# Side-chain swaps in a minibinder against a calponin-homology domain protein

The target is a calponin-homology (CH) domain-containing protein from Hexacorallia, and the sequence used may be a single domain of it. Its site combines nonpolar helix and loop surfaces, several acidic residues and the C-terminal segment.

Target sequence: MDDCRVHGLKHDSVLKGQEALLEWCKQKTTGYKDVRVINMTDSWRDGLAFCALIHKFRPDLINFDDLTKDDPQKNVSLAFTAAEELGIPALLDVGDVVDTIPDELAMLTYVSQFYHRFKDQDTEHDNHPETKKKLRYMLDILCDEESRRKLNF

Starting 70-residue minibinder: QDAIELVERIFRKNFPNVTIEKSGRHIRVDLADGDADAVFLRSRRLSDGRRRFYFALLEDGKLRLYQITV

The two are predicted to dock like this:
């Protein structure tokens, strides 16, 4: 039984959107020590990828050189606090990332909020126009920016 | 588990012909014109005493983030 949350997704556009988001994350975290983003689950469990991603766009919020991979609860907590300050909704608890294998759909949802938050500040994205078009199209399909909706009971 | 039951009531209210199958935080939803996958993300208590629930719904190849405040 495939309990891998990414492997449970059945829609081609979601898979392509996930690949595009993953590529964006790889590009933004290039050069950060001990950060290697290769999936939406295990790669994020030590918290350094979250911290690197925030530091890339807001180095005033994270002192990345002070961090180690050996304190994942501290790293994830720091990143989630900084993300909420930036207006990224607190969709996950720290334990959802550190204490278990993270749910891939939940991670995809949360990490896509980082892309939407930072995409207009991403000047390196502008230097690769064909990649930018493909990535923007796929991520817009994956996560509707105006999908946060109020439902009546 | 209480949060999952609340999400189930919301789906049944908004999609009256829905069939719901739960596994952990994942909810498979059979709608009249197709399947959708939902995942409950978390809930939090607001300062005014209300509760906010976040969930994602995968439908038609789009992943949509919803929030509900009660």
């Amino acid at each position: 039984m495939d309990d891998c949350r990414v492997h449970g997704l059945k829609h081609d556009s979601v898979l392509k959107g996930q690949e595009a988001l993953l590529e964006w994350c790889k590009q933004k975290t290039t050069g950060y020590k001990d950060v290697r983003v290769i999936n939406m689950t295990d790669s994020w469990r030590d918290g350094l990828a979250f911290c690197a991603l925030i530091h890339k766009f807001r180095p005033d919020l994270i002192n990345f050189d002070d961090l180690t991979k050996d304190d994942p609860q501290k790293n994830v907590s720091l990143a989630f606090t900084a993300a909420e300050e930036l207006g990224i909704p607190a969709l996950l608890d720290v334990g959802d990332v550190v204490d278990t294998i993270p749910d891939e759909l939940a991670m995809l949802t949360y990490v896509s909020q980082f892309y939407h938050r930072f995409k207009d500040q991403d000047t390196e994205h502008d230097n690769h126009p064909e990649t930018k078009k493909k990535l923007r199209y796929m991520l817009d399909i994956l996560c509707d920016e105006e999908s946060r909706r109020k439902l009546n009971f | 588990q209480d949060a999952i039951e609340l999400v189930e009531r919301i789906f049944r209210k908004n999609f009256p012909n829905v069939t719901i199958e739960k596994s952990g935080r994942h909810i498979r939803v059979d709608l009249a014109d197709g399947d959708a996958d939902a995942v409950f993300l978390r809930s939090r208590r607001l300062s005014d005493g209300r509760r906010r629930f976040y969930f994602a719904l995968l439908e038609d190849g789009k992943l949509r983030l919803y929030q509900i405040t009660v």

All structures and binding effects described here are computed predictions, not measurements. Each design is made from the best one so far, called the template, and compared with it. Residues belong to the binder unless marked as the target's.

## L31D, D37R and I68V

For this binder, L31D, D37R and I68V together are predicted to help binding. In strand 3, R37 grazes target V6 and L9, where D37 had no stable partner. In strand 5, the smaller V68 loosens contact with target L151 and F153, while position 31 stays off the interface. The pose shifts and L63 gains a backbone hydrogen bond to target C143, which may contribute. This design becomes the template.

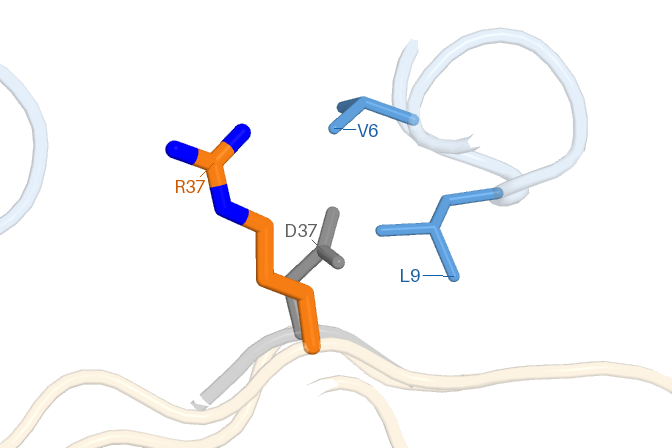
D37R near target V6 and L9, with the old side chain gray, the new one orange and target residues blue. Throughout, dashed lines are the polar contacts of just the one model drawn; the description keeps to bonds found in a majority of the models.

## L6M and R28D

The L6M and R28D changes seem to do little to predicted binding. Helix position 6 loses its contact with target F153. In strand 2, D28 removes a like-charge pairing with target R5 but also the contact itself, so gains and losses may cancel. The template stays.

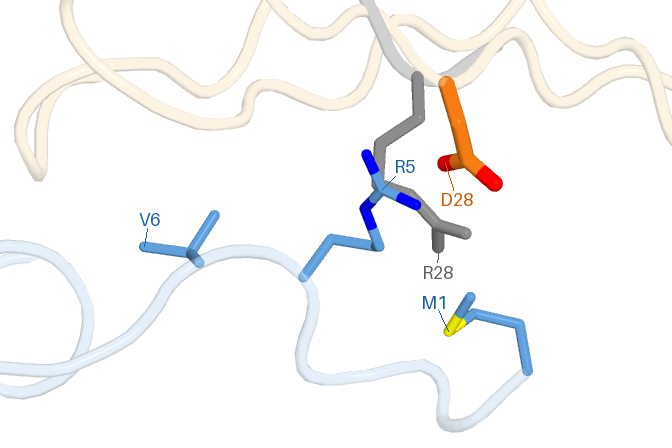
R28D with target M1, R5 and V6.

## L63W and L65Q

Our calculations indicate that L63W with L65Q strongly disfavors complex formation, leaving no reliable pose. In the template, these strand 5 leucines cover a largely nonpolar surface that includes target L91, L108 and C143. Tryptophan may be too bulky there, or glutamine too polar.

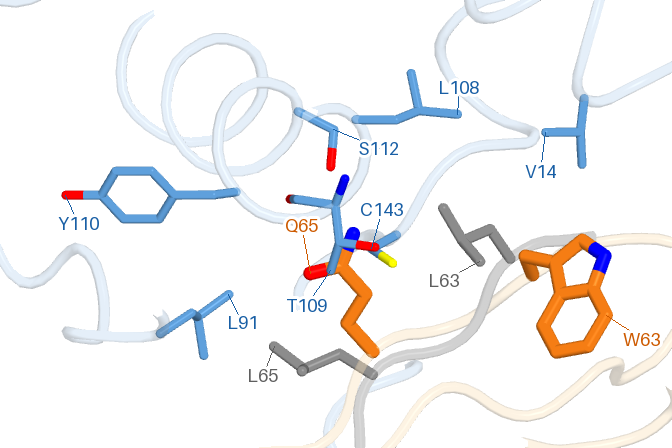
L63W and L65Q overlaid on the template's pose, near target L91, L108, T109 and C143.

## L41K and F55V

Applied to the template, L41K with F55V strongly disfavors predicted binding, and the binder cannot be placed with confidence. L41 in strand 3 had rested against target L91 and A106, and F55 in strand 4 against target L151. Burying a lysine charge is plausibly costly, though the lost aromatic ring may also matter.

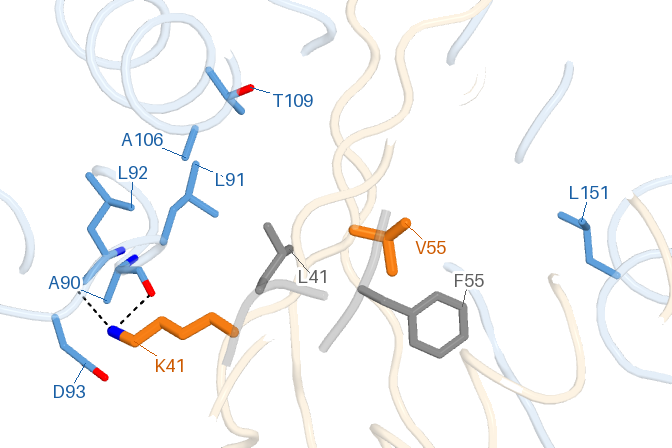
L41K and F55V with target L91, A106 and L151.

## R42Y and Y66Q

The R42Y, Y66Q variant is expected to bind far less strongly, and its pose is uncertain. R42 in strand 3 had formed a salt bridge with target D93 and a hydrogen bond to the backbone of target A90. Tyrosine cannot supply that charge, and Q66 lacks the ring that lay against target R149 and L151.

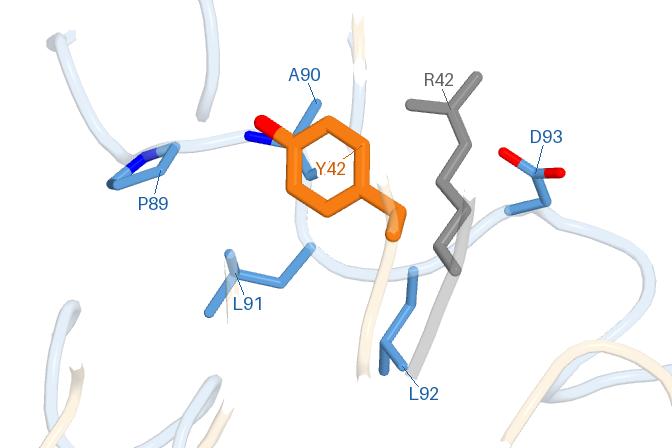
R42Y beside the target loop from P89 to D93.

## R37Y and V39S

For the R37Y, V39S variant, modelled binding deteriorates sharply. Y37 only brushes target G8, in place of arginine's faint contacts. Nearby in strand 3, the small, polar S39 scarcely reaches target L105, which valine had covered. Lost nonpolar contact may be responsible, along with a looser fit of R42 against the target.

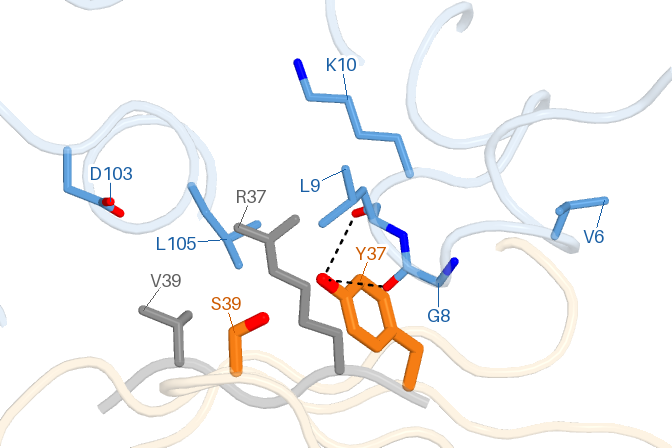
R37Y and V39S with target V6, G8, L9 and L105.

## N14R and R28Y

For this binder, N14R with R28Y helps computed binding. Helix position 14 gives up a hydrogen bond to the backbone of target N152, and Y28 has no lasting contact, though it ends the like-charge pairing with target R5. R28D ended that pairing too, in a design with no net gain. The benefit may be indirect, as Q67 gains a backbone hydrogen bond with target L151. Both swaps are carried forward.

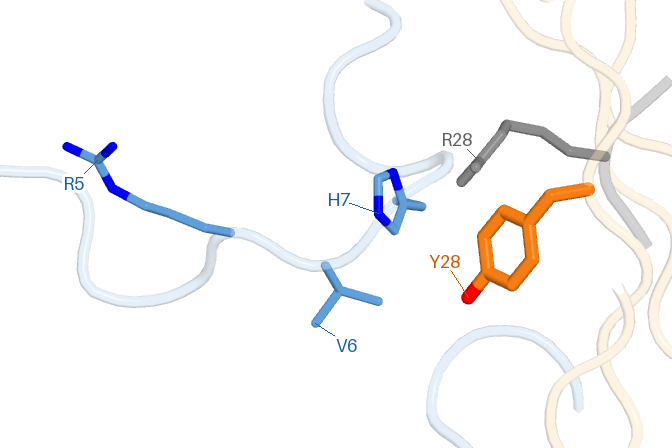
R28Y with target R5, V6 and H7.

## L6I, L41V and T69V

The L6I, L41V and T69V changes seem to hurt predicted binding badly. I6 sits more fully against target F153 and position 69 remains without a partner, but the shorter V41 loses target L91 and A106. The pose shifts, breaking the backbone bond from Q67 to target L151. Together with the L41K design, this suggests that position 41 needs leucine's nonpolar reach.

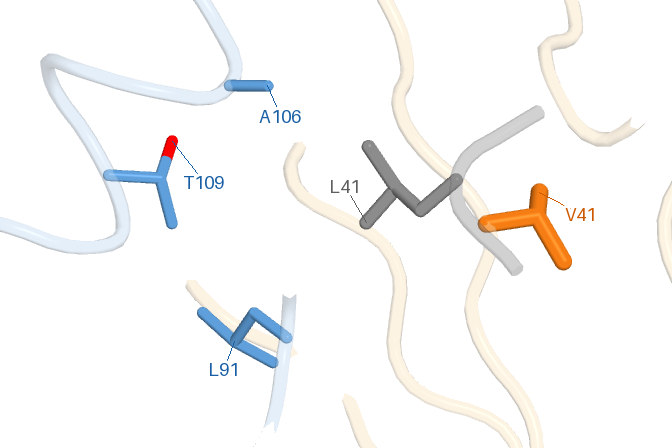
L41V with target L91, A106 and T109.

## L6I and F15R

Our calculations indicate that L6I with F15R favors complex formation. I6 only skims target F153, as leucine did, and loop position 15 has no stable contact before or after, so their own contacts do not explain the gain. Elsewhere, helix residues R9 and I10 settle against target F153 and L151, respectively, and R25 meets target D103. This design becomes the template.

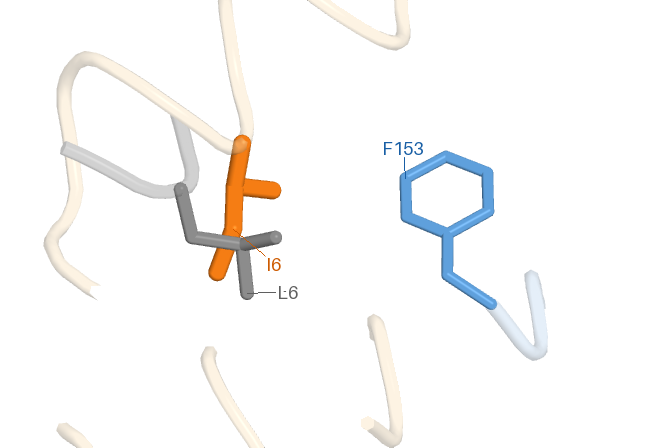
L6I beside target F153.

## K13E, V39Q and D60N

Applied to the template, K13E, V39Q and D60N strongly disfavor modelled binding. Position 13 remains off the interface, and N60 just reaches target H11. Q39 keeps contact with target L105 and hydrogen-bonds to target D103, but H26 loses its own bond to that aspartate, and R25 its salt bridge with target D96. Glutamine may be displacing a better polar arrangement.

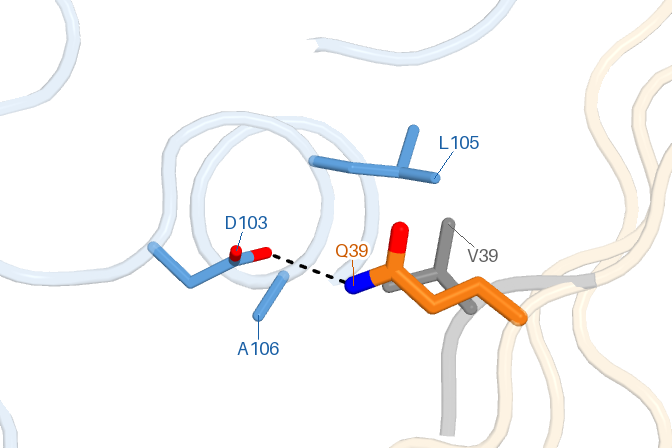
V39Q with target D103, L105 and A106.

## R64S and Q67E

The R64S, Q67E variant is predicted to bind less strongly. In strand 5, S64 removes a like charge near target R149 but loses contact with target S147. E67 keeps its backbone bonds and adds a salt bridge with target R148. The better charge match apparently fails to offset the losses, which include the bond from H26 to target D103.

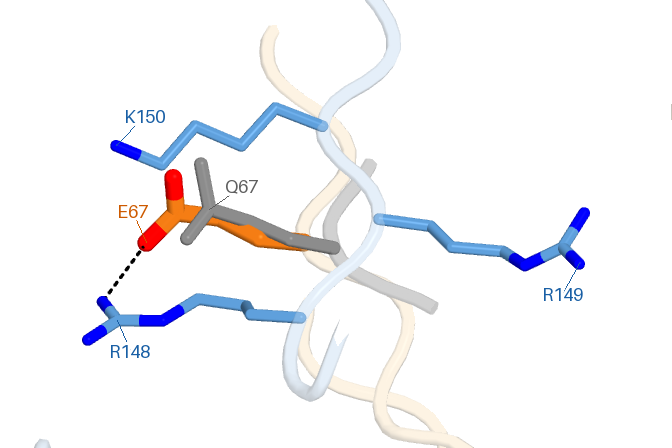
Q67E with target R148, R149 and K150.

## H26L and Q67E

For the H26L, Q67E variant, computed binding deteriorates greatly. E67 again pairs with target R148. In strand 2, L26 still touches target D103 but cannot hydrogen-bond to it as histidine did. A nonpolar group against a carboxylate is a plausible cost, although Q67E, common to this design and the previous one, may share the blame.

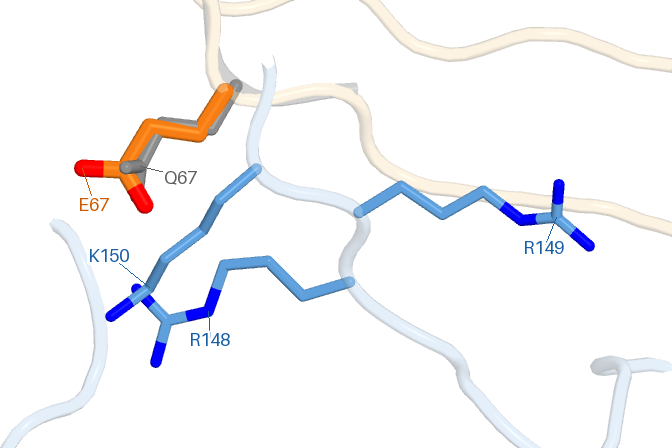
Q67E beside target R148, R149 and K150.

## L65M and Y66F

For this binder, L65M with Y66F is predicted to hinder binding. M65 retains target L91 and C143 but loses the backbone hydrogen bond to target R149. F66, lacking the hydroxyl, keeps target L151 and trades target R149 for F153. The pose shifts, suggesting that even conservative swaps can disturb the pairing of strand 5 with the target.

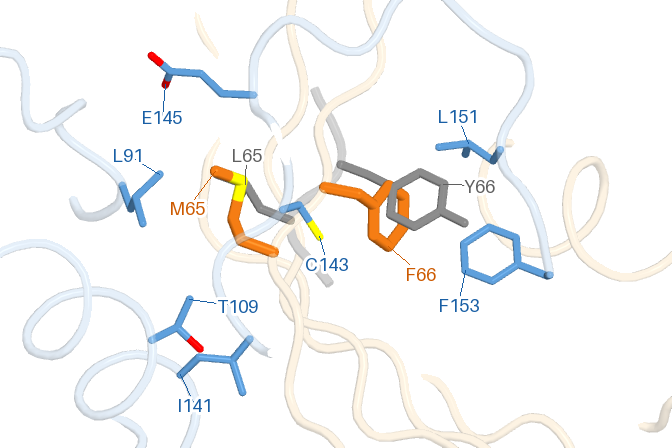
L65M and Y66F with target L91, T109, C143, L151 and F153.

## G34I, V39Q and R64S

The G34I, V39Q and R64S changes seem to hurt modelled binding severely. I34 loses glycine's faint contact with target K10, while S64 keeps target S147. Q39 again extends to target D103, and both R25 and H26 lose packing against that residue. The recurrence supports the idea that glutamine intrudes there, without isolating its effect.

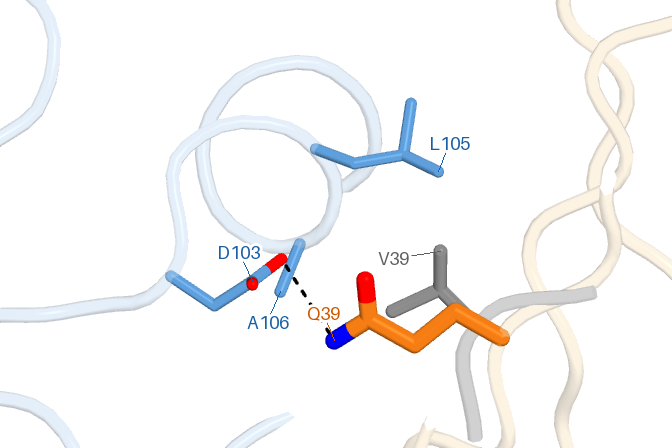
V39Q beside target D103, L105 and A106.

## R9I and L63I

Our calculations indicate that R9I with L63I strongly disfavors complex formation. Helix position 9 still meets target F153. I63 keeps target L108 but exchanges target L142 and C143 for V14 and L105, losing the backbone bond to target C143. Isoleucine branches closer to the backbone than leucine, so shape may matter here as well as hydrophobicity.

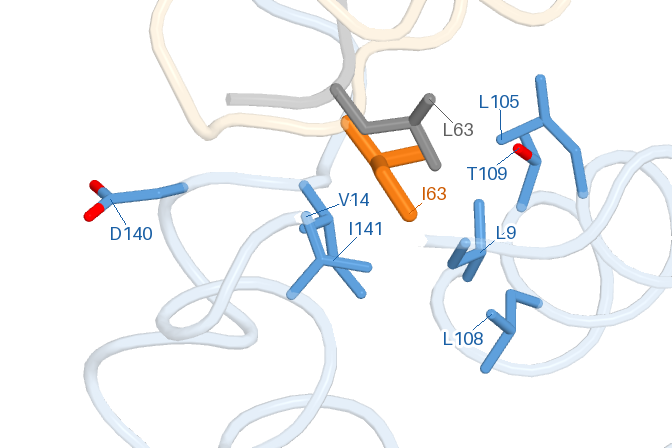
L63I with target V14, L105, L108 and I141.

## R9A and R25K

Applied to the template, R9A with R25K disfavors predicted binding. A9 still touches target F153. Loop residue K25 preserves the salt bridge with target D96 but loses target D103, and R42 fits less closely in the shifted pose. Arginine's broad charged group may span this acidic patch better than lysine's.

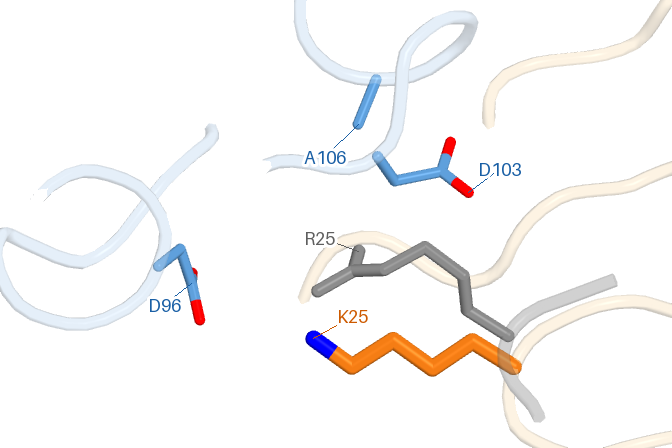
R25K with target D96, D103 and A106.

## D35Y and V70L

The D35Y, V70L variant is expected to bind less strongly. In strand 3, Y35 keeps the backbone hydrogen bond to target K10 but forfeits aspartate's salt bridge to it. The terminal L70 rests against target F153 as valine did, making the lost charge pair the likelier cause.

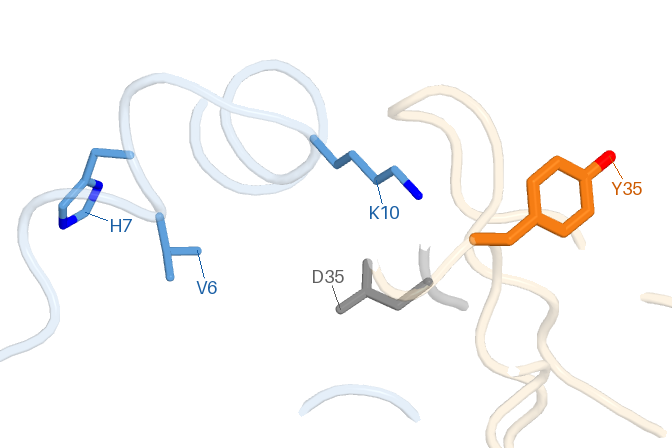
D35Y with target V6, H7 and K10.

## R42H and L63Y

For the R42H, L63Y variant, predicted binding deteriorates steeply, and no dependable pose emerges. Histidine is shorter than arginine and mostly neutral, so it probably cannot maintain the salt bridge with target D93. Tyrosine may crowd the space that leucine filled among target L108, L142 and C143.

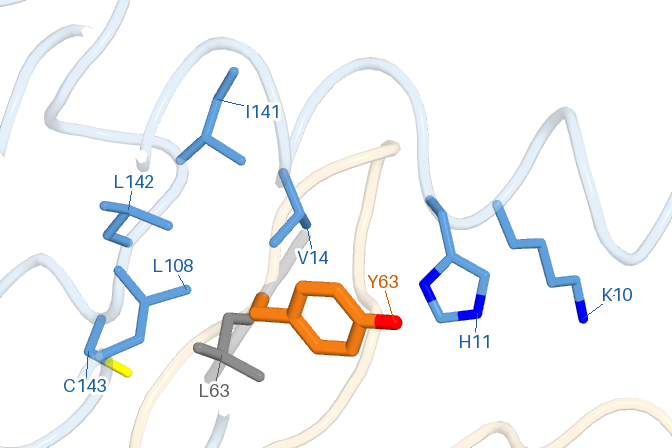
L63Y overlaid on the template's pose, near target V14, L108, L142 and C143.

## R64L, Y66W and T69L

For this binder, R64L, Y66W and T69L greatly hinder computed binding. All lie in strand 5: L64 loses target S147, W66 keeps target L151 but loses target R149, and L69 no longer makes backbone bonds with target L151 and F153. Since leucine has the same backbone groups as threonine, that loss probably reflects the accompanying shift in pose.

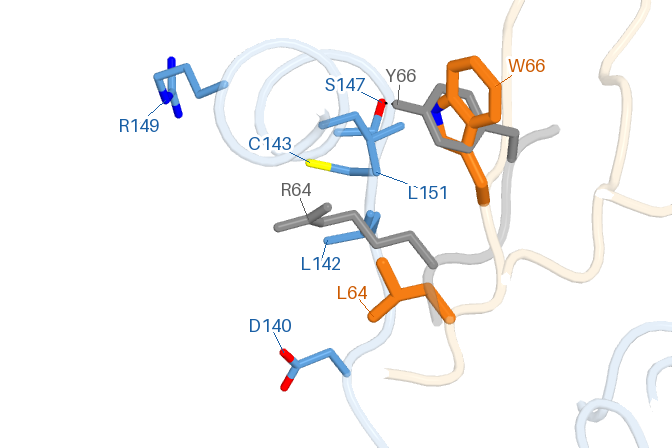
R64L and Y66W with target L142, S147, R149 and L151.

## The resulting binder and the target's preferences

The best design is the template formed by adding L6I and F15R, which also carries N14R, R28Y, L31D, D37R and I68V. It is predicted to bind far better than the start, with a confidently modelled interface.

Final sequence: QDAIEIVERIFRKRRPNVTIEKSGRHIYVDDADGDARAVFLRSRRLSDGRRRFYFALLEDGKLRLYQVTV

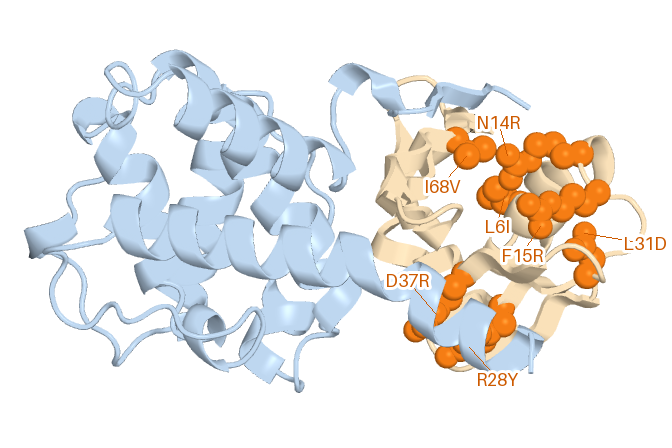
The whole final complex, with the target pale blue, the binder pale orange and side chains that differ from the start as orange spheres.

The predictions favor a nonpolar center with closely fitted side chains: V39 against target L105, L41 against target L91 and A106, L63 among target L108, L142 and C143, and L65 against target L91 and C143. Strand 5 pairs its backbone with target I141, C143, R149, L151 and F153, while Y66, V68, V70 and the helix cover the target's C-terminal end.

Around this center, the models favor arginine at 42 and 25 for target D93 and D96, a hydrogen-bonding histidine at 26 for target D103, and aspartate at 35 for target K10.

Swaps were always made in groups, so preferences at single positions are inferences. The predicted gains come from swaps at or beyond the rim of the interface. The predictions argue against polar residues at 39, charged or shorter ones at 41, aromatic or β-branched ones at 63, the loss of arginine at 42, and swaps that gain a local contact while loosening the backbone pairing or the neighboring polar network.